# Nanobody design against ribosome hibernation promoting factor

Target, ribosome hibernation promoting factor from Gammaproteobacteria: MQLNVSGHHVEVTESMRDYVGAKVDKIARHFDIVSDVQCILTVEKLRHKAEATAKVNGGTIHCEHTEEDMYAAIDGLVDKLERRVRKYKEKQVDHHARDNQKTRFA

Starting nanobody, numbered sequentially along the chain: QVQLQESGGGLVQAGGSLRLSCAASGNISSINFMGWYRQAPGKEREFVAGIAGSRTSYADSVKGRFTISRDNAKNTVYLQMNSLKPEDTAVYYCAADDGRRLKEYWGQGTQVTVSS

In silico complex, binder last:
């Protein structure tokens, strides 16, 4: 799994990069369908936005979350990303089960 | 202007335990993140563990052996290190990050030496 973390008009601190990295790595290891993740951190006045685009088998997933603190934004982003990746994985399993069931009956 | 003071380092035998502390002082009202990094001789500094709010994060190499916790009343973060290995030998640095200003602060470091 490849991870890139960048800032839009901000310099990403070492702590912030590693905080995102550890959490995204956990998701990618648990859900073996994630290959690349691009994270962009943006600050505009009091709004701190964390966004991610994850490449998964056969598609992409985009999530974002905004808070008044970048660590809170990252936490919300990671929660959303994990839920979206899990749902995507479950759809793939369901499709395989239905396809196998059809083949058995055909 | 944030100061971080580490304590609790030392020499320990493999399999042993140590508890590191890092007290933050100064203008700390917007510090959300606190964590630990380590640097072994001839290696790059690496992330060990972090805590922001009630959420924790760990490097794979220490998961299940190290636990980070924070006492907000004392503005102090702790790293409980169990089942220590010679590979854990390093200078351990406390880090703090202001998540509103994206400004990072570092402690002086404390030596942890794990003998075989």
């Amino acid at each position: 799994m490849q991870l890139n973390v960048s800032g839009h008009h901000v310099e990403v601190t070492e702590s912030m990069r590693d905080y995102v990295g550890a959490k995204v790595d956990k998701i990618a290891r648990h859900f073996d369908i994630v290959s690349d993740v691009q994270c962009i951190l943006t600050v505009e006045k009091l709004r701190h936005k964390a966004e991610a685009t994850a490449k998964v088998n056969g598609g992409t997933i985009h999530c974002e979350h905004t808070e008044e603190d970048m660590y809170a934004a990252i936490d919300g982003l990671v929660d959303k990303l994990e839920r979206r990746v899990r749902k995507y994985k479950e759809k793939q399993v369901d499709h395989h089960a239905r396809d196998n069931q059809k083949t058995r009956f055909a | 202007q944030v100061q971080l003071q580490e304590s609790g380092g030392g020499l320990v035998q493999a399999g042993g335990s140590l508890r590191l502390s890092c007290a933050a002082s100064g203008n700390i009202s917007s510090i959300n993140f606190m964590g630990w990094y380590r640097q072994a001789p001839g290696k790059e500094r690496e992330f060990v563990a972090g805590i922001a709010g009630s959420r924790t994060s760990y490097a794979d190499s220490v998961k299940g052996r190290f636990t980070i916790s924070r006492d907000n009343a004392k503005n102090t973060v702790y790293l409980q290190m169990n089942s220590l290995k010679p590979e854990d030998t390093a200078v351990y640095y406390c880090a703090a990050d202001d998540g509103r200003r994206l400004k990072e602060y570092w402690g002086q470091g404390t030596q942890v030496t794990v003998s075989s």

All structures and changes in binding described here are computational predictions, not experimental observations.

## CDR1 and CDR3 around the target's Asp69 and Tyr71

Step 1 makes Ser30Leu/Asn32Asp/Leu102Phe in the nanobody and underperforms the starting design in silico. In CDR1, Asn32 donates a hydrogen bond to target Asp69, whereas Asp32 puts a negative charge beside it, and Leu30 has no stable contact. In CDR3, Phe102 extends the leucine's packing on target Val10 and Met16 to Val12, Val43 and Met70. Charge repulsion may outweigh that gain. The starting sequence remains the working design.

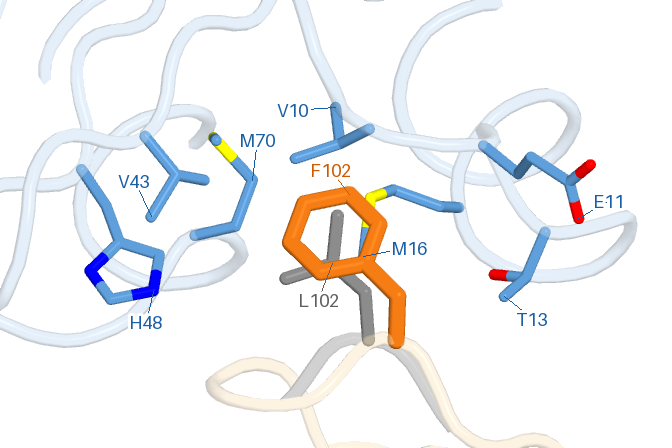
Leu102Phe near target Val10, Met16, Val43 and Met70, with the old side chain gray, the new one orange and target residues blue. Only one of the repeated predictions is pictured each time, with dashes for its possible hydrogen bonds; a bond that most other predictions lack is treated as absent in the text.

Step 2, Phe33Tyr/Thr56Tyr/Gly99His, underperforms by a wide margin in silico and yields no reliable pose. In the working design, Phe33 rests against target Ser15, Tyr19 and Tyr71, while the backbones of Thr56 in CDR2 and Gly99 in CDR3 hydrogen-bond to target Lys23 and Met70, respectively. Each replacement is larger, so crowding is possible.

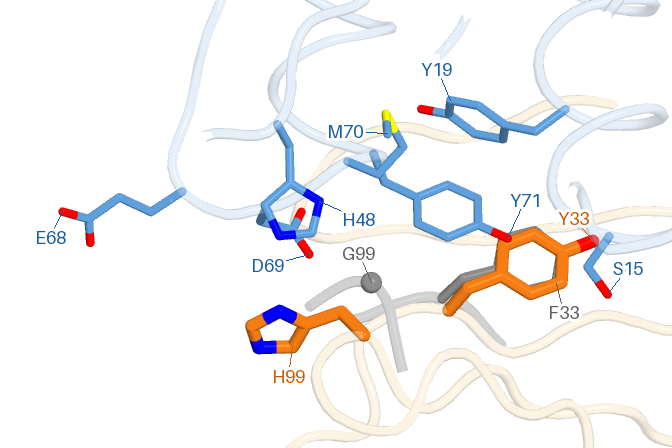
Phe33Tyr and Gly99His with target Tyr19, Met70 and Tyr71.

Step 3 introduces Asn32Ser/Arg100Lys/Leu102His and outperforms the working design in silico. Ser32 keeps the hydrogen bond to target Asp69. Lys100 lies against target Glu68 without the arginine's salt bridge. His102 retains the leucine's contacts, reaches target Val43, His48 and Met70, and hydrogen-bonds to that histidine. A polar ring may suit this partly hydrophobic patch, though its contribution is not isolated. All three mutations enter the working design.

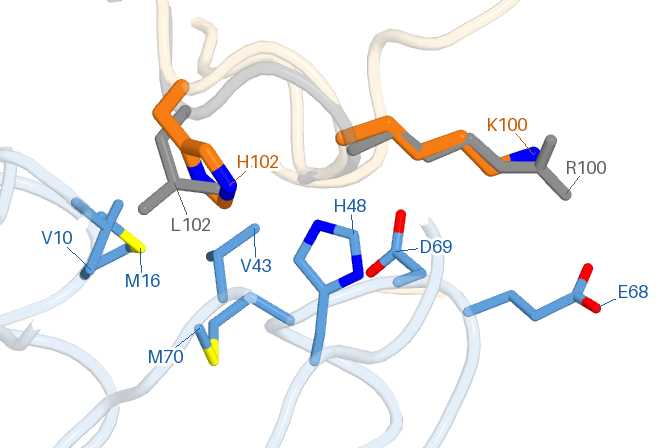
Leu102His and Arg100Lys with target Val10, Met16, His48 and Glu68.

With Arg55His/Asp97Leu, step 4 underperforms severely in silico, and the complex cannot be modelled with confidence. Arg55 in CDR2 normally forms a salt bridge with target Asp79, and Asp97 in CDR3 hydrogen-bonds to target Thr13 and Tyr71. Histidine is short and mostly neutral, and leucine's side chain cannot hydrogen-bond, so both interactions are probably lost.

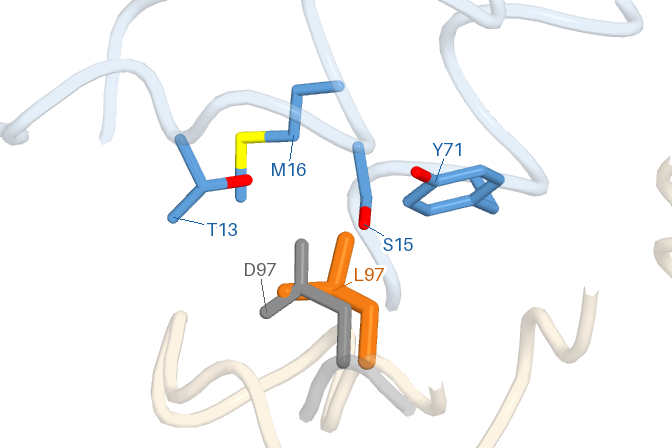
Asp97Leu among target Thr13, Ser15, Met16 and Tyr71.

Ser32Pro/Phe33Trp/Gly99Arg, in step 5, underperforms heavily in silico and leaves the pose uncertain. Proline removes the hydroxyl that bonds to target Asp69 and constrains CDR1. Tryptophan adds bulk by target Tyr19 and Tyr71, and arginine adds it where the backbone meets target Met70. Any of these could be responsible.

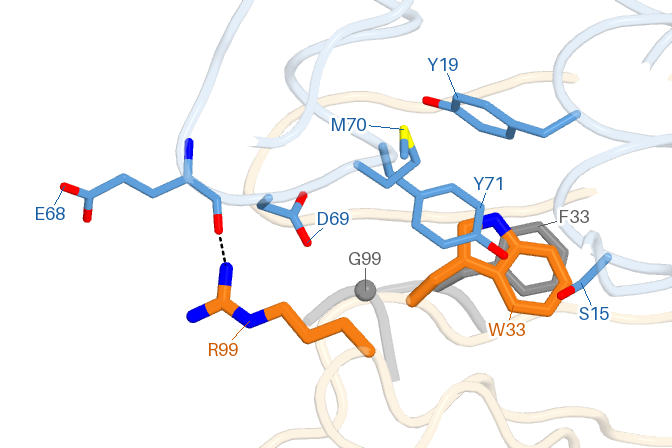
Phe33Trp and Gly99Arg near target Tyr19, Asp69, Met70 and Tyr71.

Step 6 pairs Ser57Thr/Gly99Arg and underperforms in silico. Thr57 in CDR2 keeps the serine's contact with target Tyr19 and also touches Lys23, but the bond from binder Thr56 to that lysine disappears. Arg99 gains a salt bridge to target Asp69 while losing the backbone hydrogen bond to Met70. The new ion pair seems insufficient to repay these backbone losses.

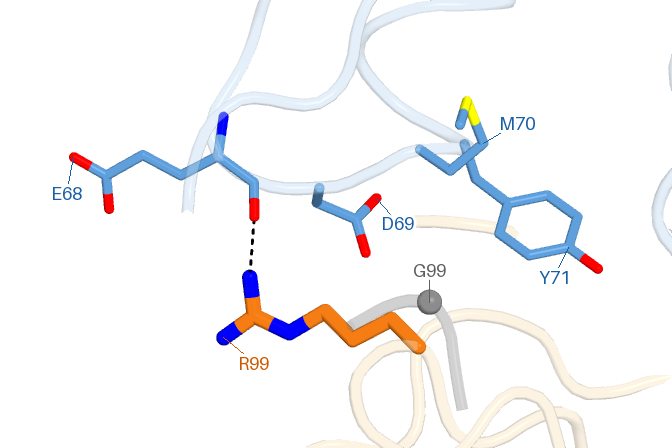
Gly99Arg beside target Glu68, Asp69 and Met70.

In step 7, Asp97Arg/Gly99Arg/Lys100Arg underperforms sharply in silico. The nanobody shifts, and Arg97 lies on target Met16 and Tyr71 without the aspartate's hydrogen bonds. Arg99 only grazes the target, and Arg100 moves from target Glu68 to Leu46. Despite nearby acidic residues, the added positive charge finds no salt bridge at these positions.

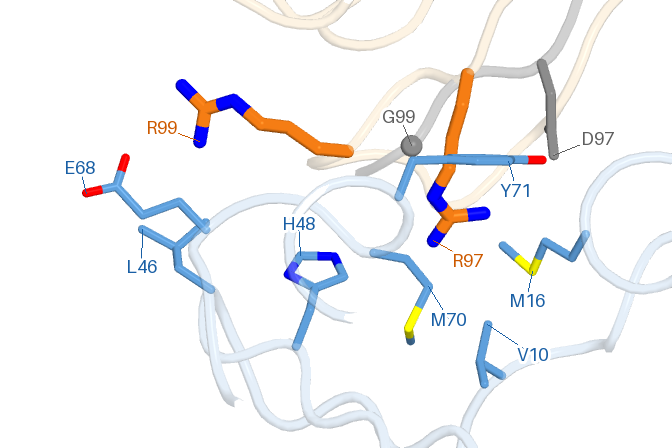
Asp97Arg and Gly99Arg with target Met16, His48, Glu68, Met70 and Tyr71.

## CDR2 and neighboring loops at the target helices

Step 8, Phe33Ile/Ala52Thr/Ser57Gly, underperforms in silico. Ile33 still meets target Tyr19 and Tyr71 but no longer Ser15, and Gly57 hardly reaches Tyr19. Thr52 preserves the alanine's packing on both tyrosines and adds a hydrogen bond to target Asp75. Thinner coverage of this aromatic surface may cost more than the bond returns.

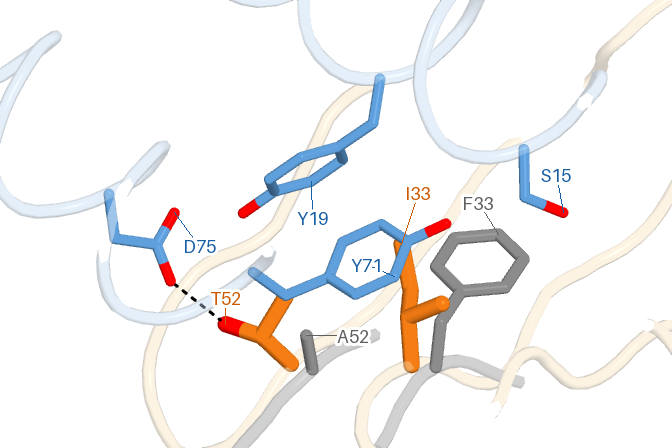
Ala52Thr and Phe33Ile against target Ser15, Tyr19, Tyr71 and Asp75.

Tyr58Asn/Gly99Phe follows in step 9 and underperforms greatly in silico. Position 58 only brushes target Ala22 with either side chain. Phe99 contacts target His48 but gives up the backbone bond to Met70, and binder His102 loses target Val10 and Met16. As with arginine, a large side chain at 99 appears to disturb the seating of CDR3.

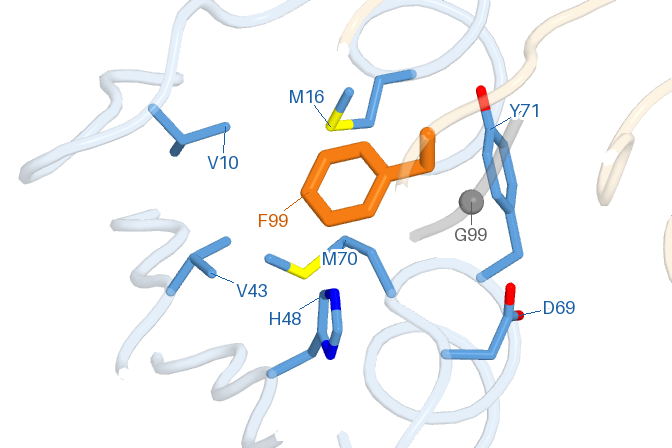
Gly99Phe near target Val10, Met16, His48 and Met70.

Step 10 tries Phe33Arg/Tyr58Thr, which underperforms drastically in silico with no dependable pose. Binder Tyr58 has little contact to lose, so the likelier cause is a flexible, charged arginine replacing the ring that sits against target Tyr19 and Tyr71.

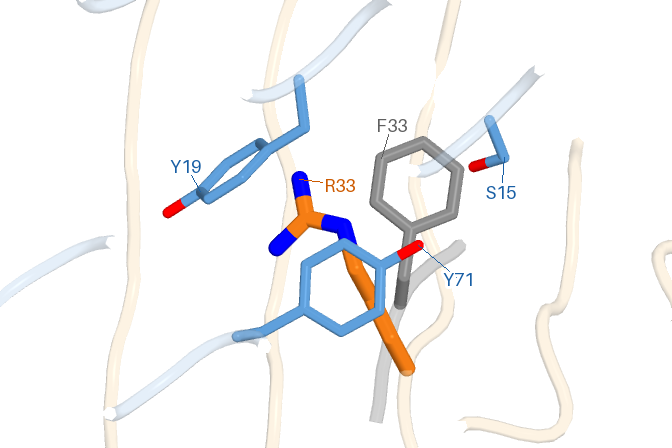
Phe33Arg with target Ser15, Tyr19 and Tyr71.

In step 11, Ser54Thr/Ser57Ala outperforms the working design in silico. Position 54 has no lasting target contact before or after, and Ala57 touches target Tyr19 just as the serine does. A methyl group may suit that ring better, but the contacts offer no clear explanation, and binder Arg55 now sits near the like-charged target Lys23. Both mutations are carried forward.

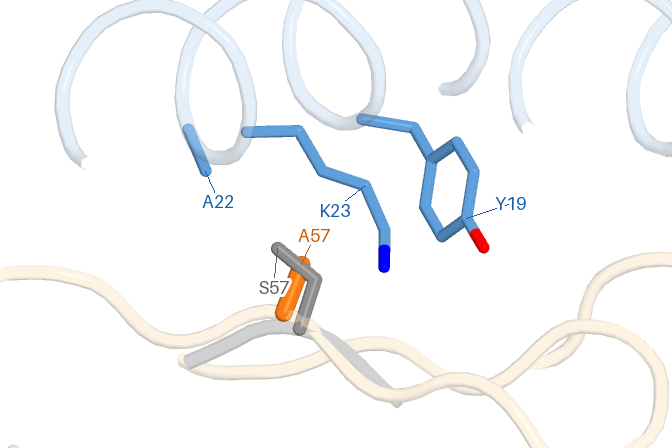
Ser57Ala beside target Tyr19, Ala22 and Lys23.

## The polar site at target Thr13 to Ser15

Step 12 brings Asp97Arg/Lys100Asn/Glu104Pro and underperforms by a large margin in silico, without a trustworthy pose. In the working design, Glu104 in CDR3 hydrogen-bonds to the backbone of target Glu14 and Ser15 and to the Ser15 side chain, near the start of a helix. Such sites favor hydrogen-bond acceptors, and proline's side chain offers none. The variant also removes the Asp97 carboxylate and shortens the residue beside target Glu68.

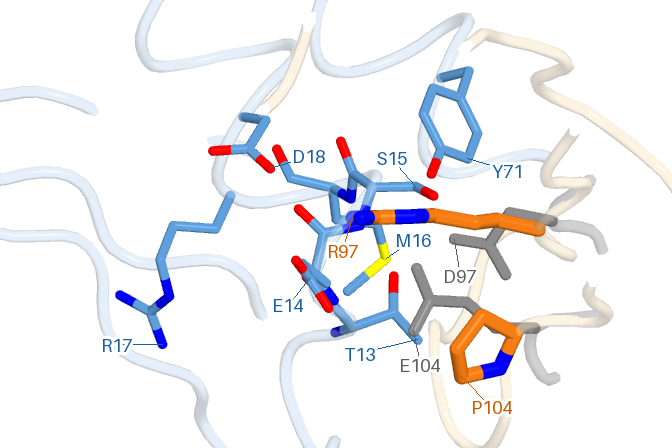
Asp97Arg and Glu104Pro, laid onto the earlier design's pose, with target Thr13, Glu14, Ser15 and Tyr71.

Asp97Phe/Glu104His, in step 13, strongly underperforms in silico. Phe97 contacts target Thr13, Met16 and Tyr71 but makes no hydrogen bonds. His104 bonds to target Ser15 yet loses the backbone interactions, and binder Gly99 lets go of target Met70. Ring packing seems a poor substitute for this polar network.

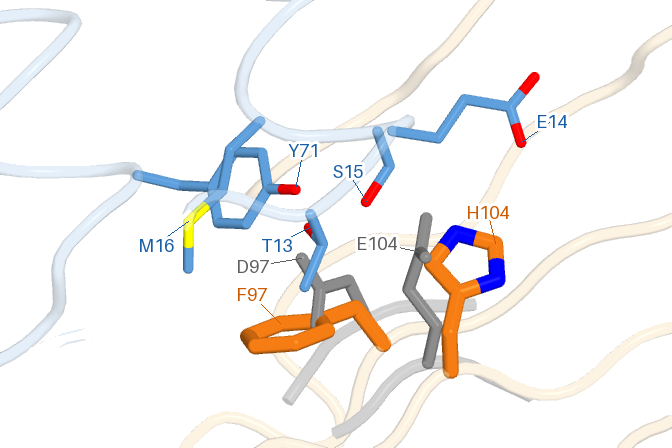
Asp97Phe and Glu104His with target Thr13, Glu14, Ser15 and Tyr71.

## The flanks at target Asp79 and His48

Step 14, Arg55Tyr/His102Pro, roughly matches the working design in silico and is not adopted. Tyr55 stays against target Asp75, exchanges the Asp79 salt bridge for a hydrogen bond, and removes the positive charge near target Lys23. Pro102 keeps only target Val10 and Met16. Either both positions are tolerant or a gain at one offsets a loss at the other.

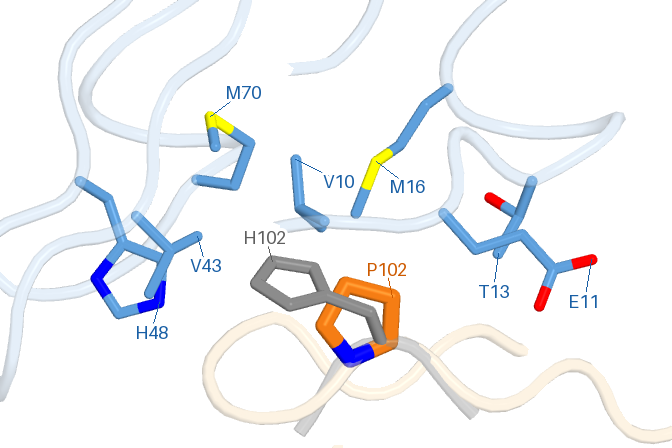
His102Pro near target Val10, Met16, Val43, His48 and Met70.

Step 15 combines Ser32Arg/Phe33Leu/Arg55Tyr and underperforms substantially in silico. Arg32 turns the hydrogen bond with target Asp69 into a salt bridge, and Leu33 touches the same residues as phenylalanine. This time Tyr55 meets target Asp75 without bonding to Asp79. Framework Tyr37 also loses target Glu14, and binder Lys100 loses a backbone bond to target His48. These scattered changes suggest a poorer fit but identify no single cause.

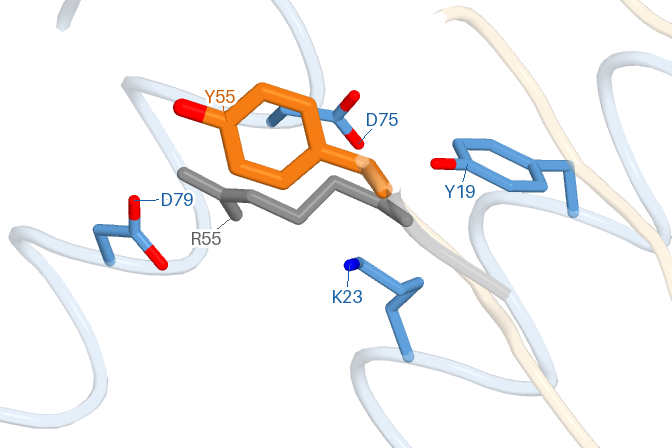
Arg55Tyr with target Lys23, Asp75 and Asp79.

## CDR3 and nearby residues around target Ser15

For step 16, Ala57Ser/Asp97Tyr/Lys100Leu underperforms markedly in silico. The pose moves, Tyr97 rests on target Met16 and Tyr71 without the aspartate's hydrogen bonds, and Leu100 loses target His48 and Glu68. The restored Ser57 bonds to target Lys23. The displacement resembles that with Arg97, suggesting that this site has little room for a long side chain.

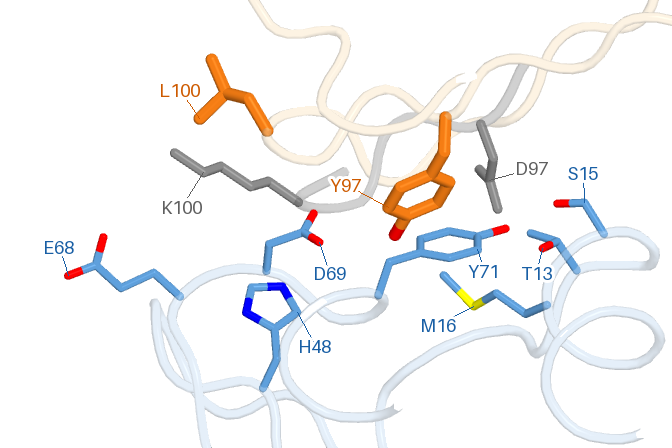
Asp97Tyr and Lys100Leu with target Thr13, Met16, His48, Glu68 and Tyr71.

Ser30Arg/Glu104Tyr underperforms in silico in step 17. Ser30 only skims target Asp69, and Arg30 finds no stable partner. Tyr104 lies against target Glu14 and Ser15 but forms none of the glutamate's hydrogen bonds, which probably accounts for the decline.

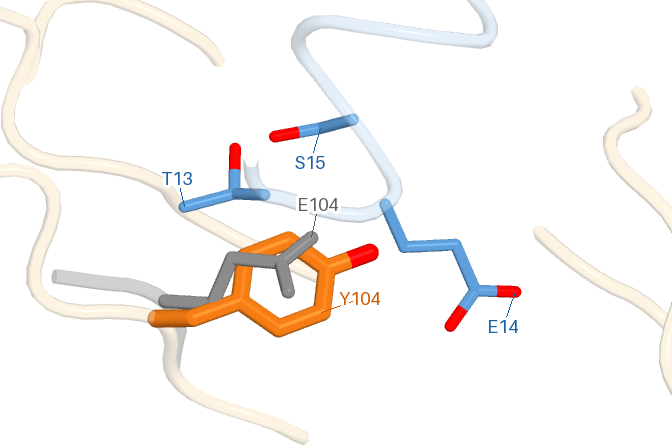
Glu104Tyr beside target Thr13, Glu14 and Ser15.

Step 18, Thr56Trp/Glu104Asn, comes out about level in silico, leaving the working design unchanged. Trp56 retains the bond to target Lys23, which uses the binder's backbone. Asn104 has less packing than glutamate but keeps the hydrogen bonds to target Glu14 and Ser15, without a like charge beside Glu14. Hydrogen bonding therefore seems more important here than charge.

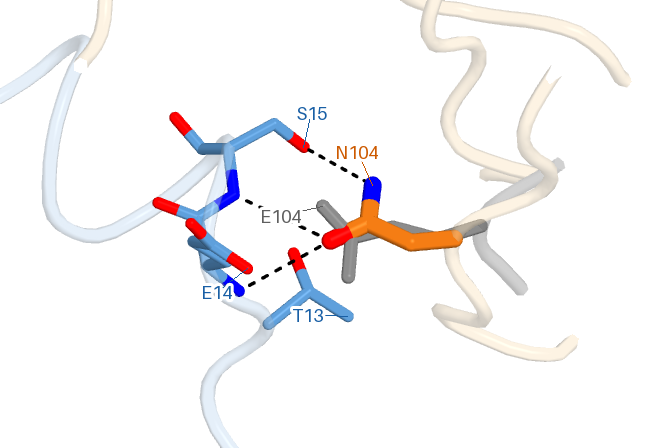
Glu104Asn with target Thr13, Glu14 and Ser15.

In step 19, Ala95Tyr/Asp97Thr/Glu104Gln underperforms badly in silico and gives no credible pose. Tyrosine adds bulk where Ala95 only just reaches target Ser15, and threonine may fail to bridge target Thr13 and Tyr71 as aspartate does. Glutamine can still accept hydrogen bonds, making it the least obvious suspect.

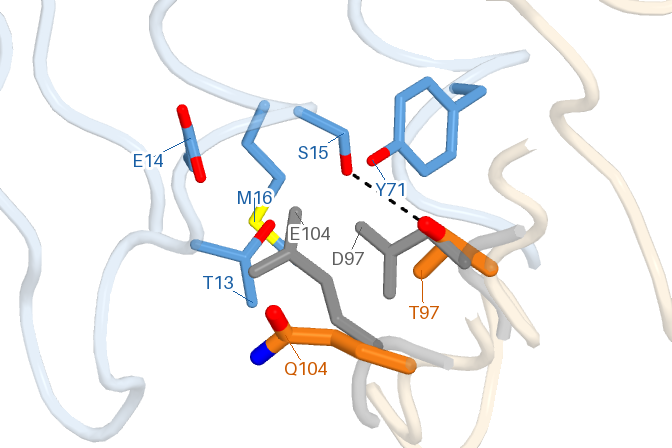
Asp97Thr and Glu104Gln near target Thr13, Glu14, Ser15 and Tyr71.

## The resulting design

The best design is the one from step 11, carrying Asn32Ser/Ser54Thr/Ser57Ala/Arg100Lys/Leu102His. It far outperforms the starting nanobody in silico, and its interface is predicted with confidence.

Final sequence: QVQLQESGGGLVQAGGSLRLSCAASGNISSISFMGWYRQAPGKEREFVAGIAGTRTAYADSVKGRFTISRDNAKNTVYLQMNSLKPEDTAVYYCAADDGKRHKEYWGQGTQVTVSS

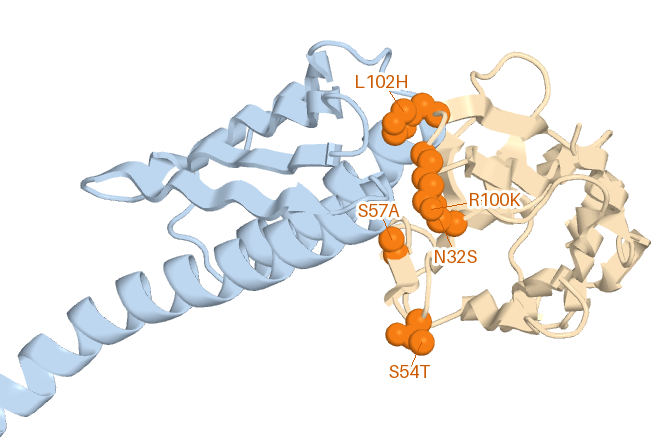
The whole final complex, with the target pale blue, the binder pale orange and side chains that differ from the start as orange spheres.

## What the target wants from a binder

The predictions favor a core of binder Phe33 against target Tyr19 and Tyr71, Asp97 bonded to target Thr13 and Tyr71, and Gly99 paired with the backbone of target Met70. Every variant replacing one of these underperforms in silico, although always alongside other mutations. Position 104 favors an acceptor, glutamate or asparagine, that reaches the backbone of target Glu14 and Ser15.

Around this core, the best design has a small hydrogen-bond donor at 32 facing target Asp69, alanines at 52 and 57 against target Tyr19, lysine at 100 by target Glu68, and histidine at 102 between target Val10, Met16 and His48. Positions 55, 56 and 102 appear more tolerant. Binder Tyr37, Arg45, Phe47 and Trp106 cover target Glu14 and Asp18, and binder Asp60 pairs with target Arg29, but none of these is tested by mutation.

The predictions argue against a negative charge beside target Asp69, bulky side chains at 97 or 99, and replacing the phenylalanine at 33. Extra packing or a new salt bridge does not improve the modelled outcome in variants that also give up the central hydrogen bonds.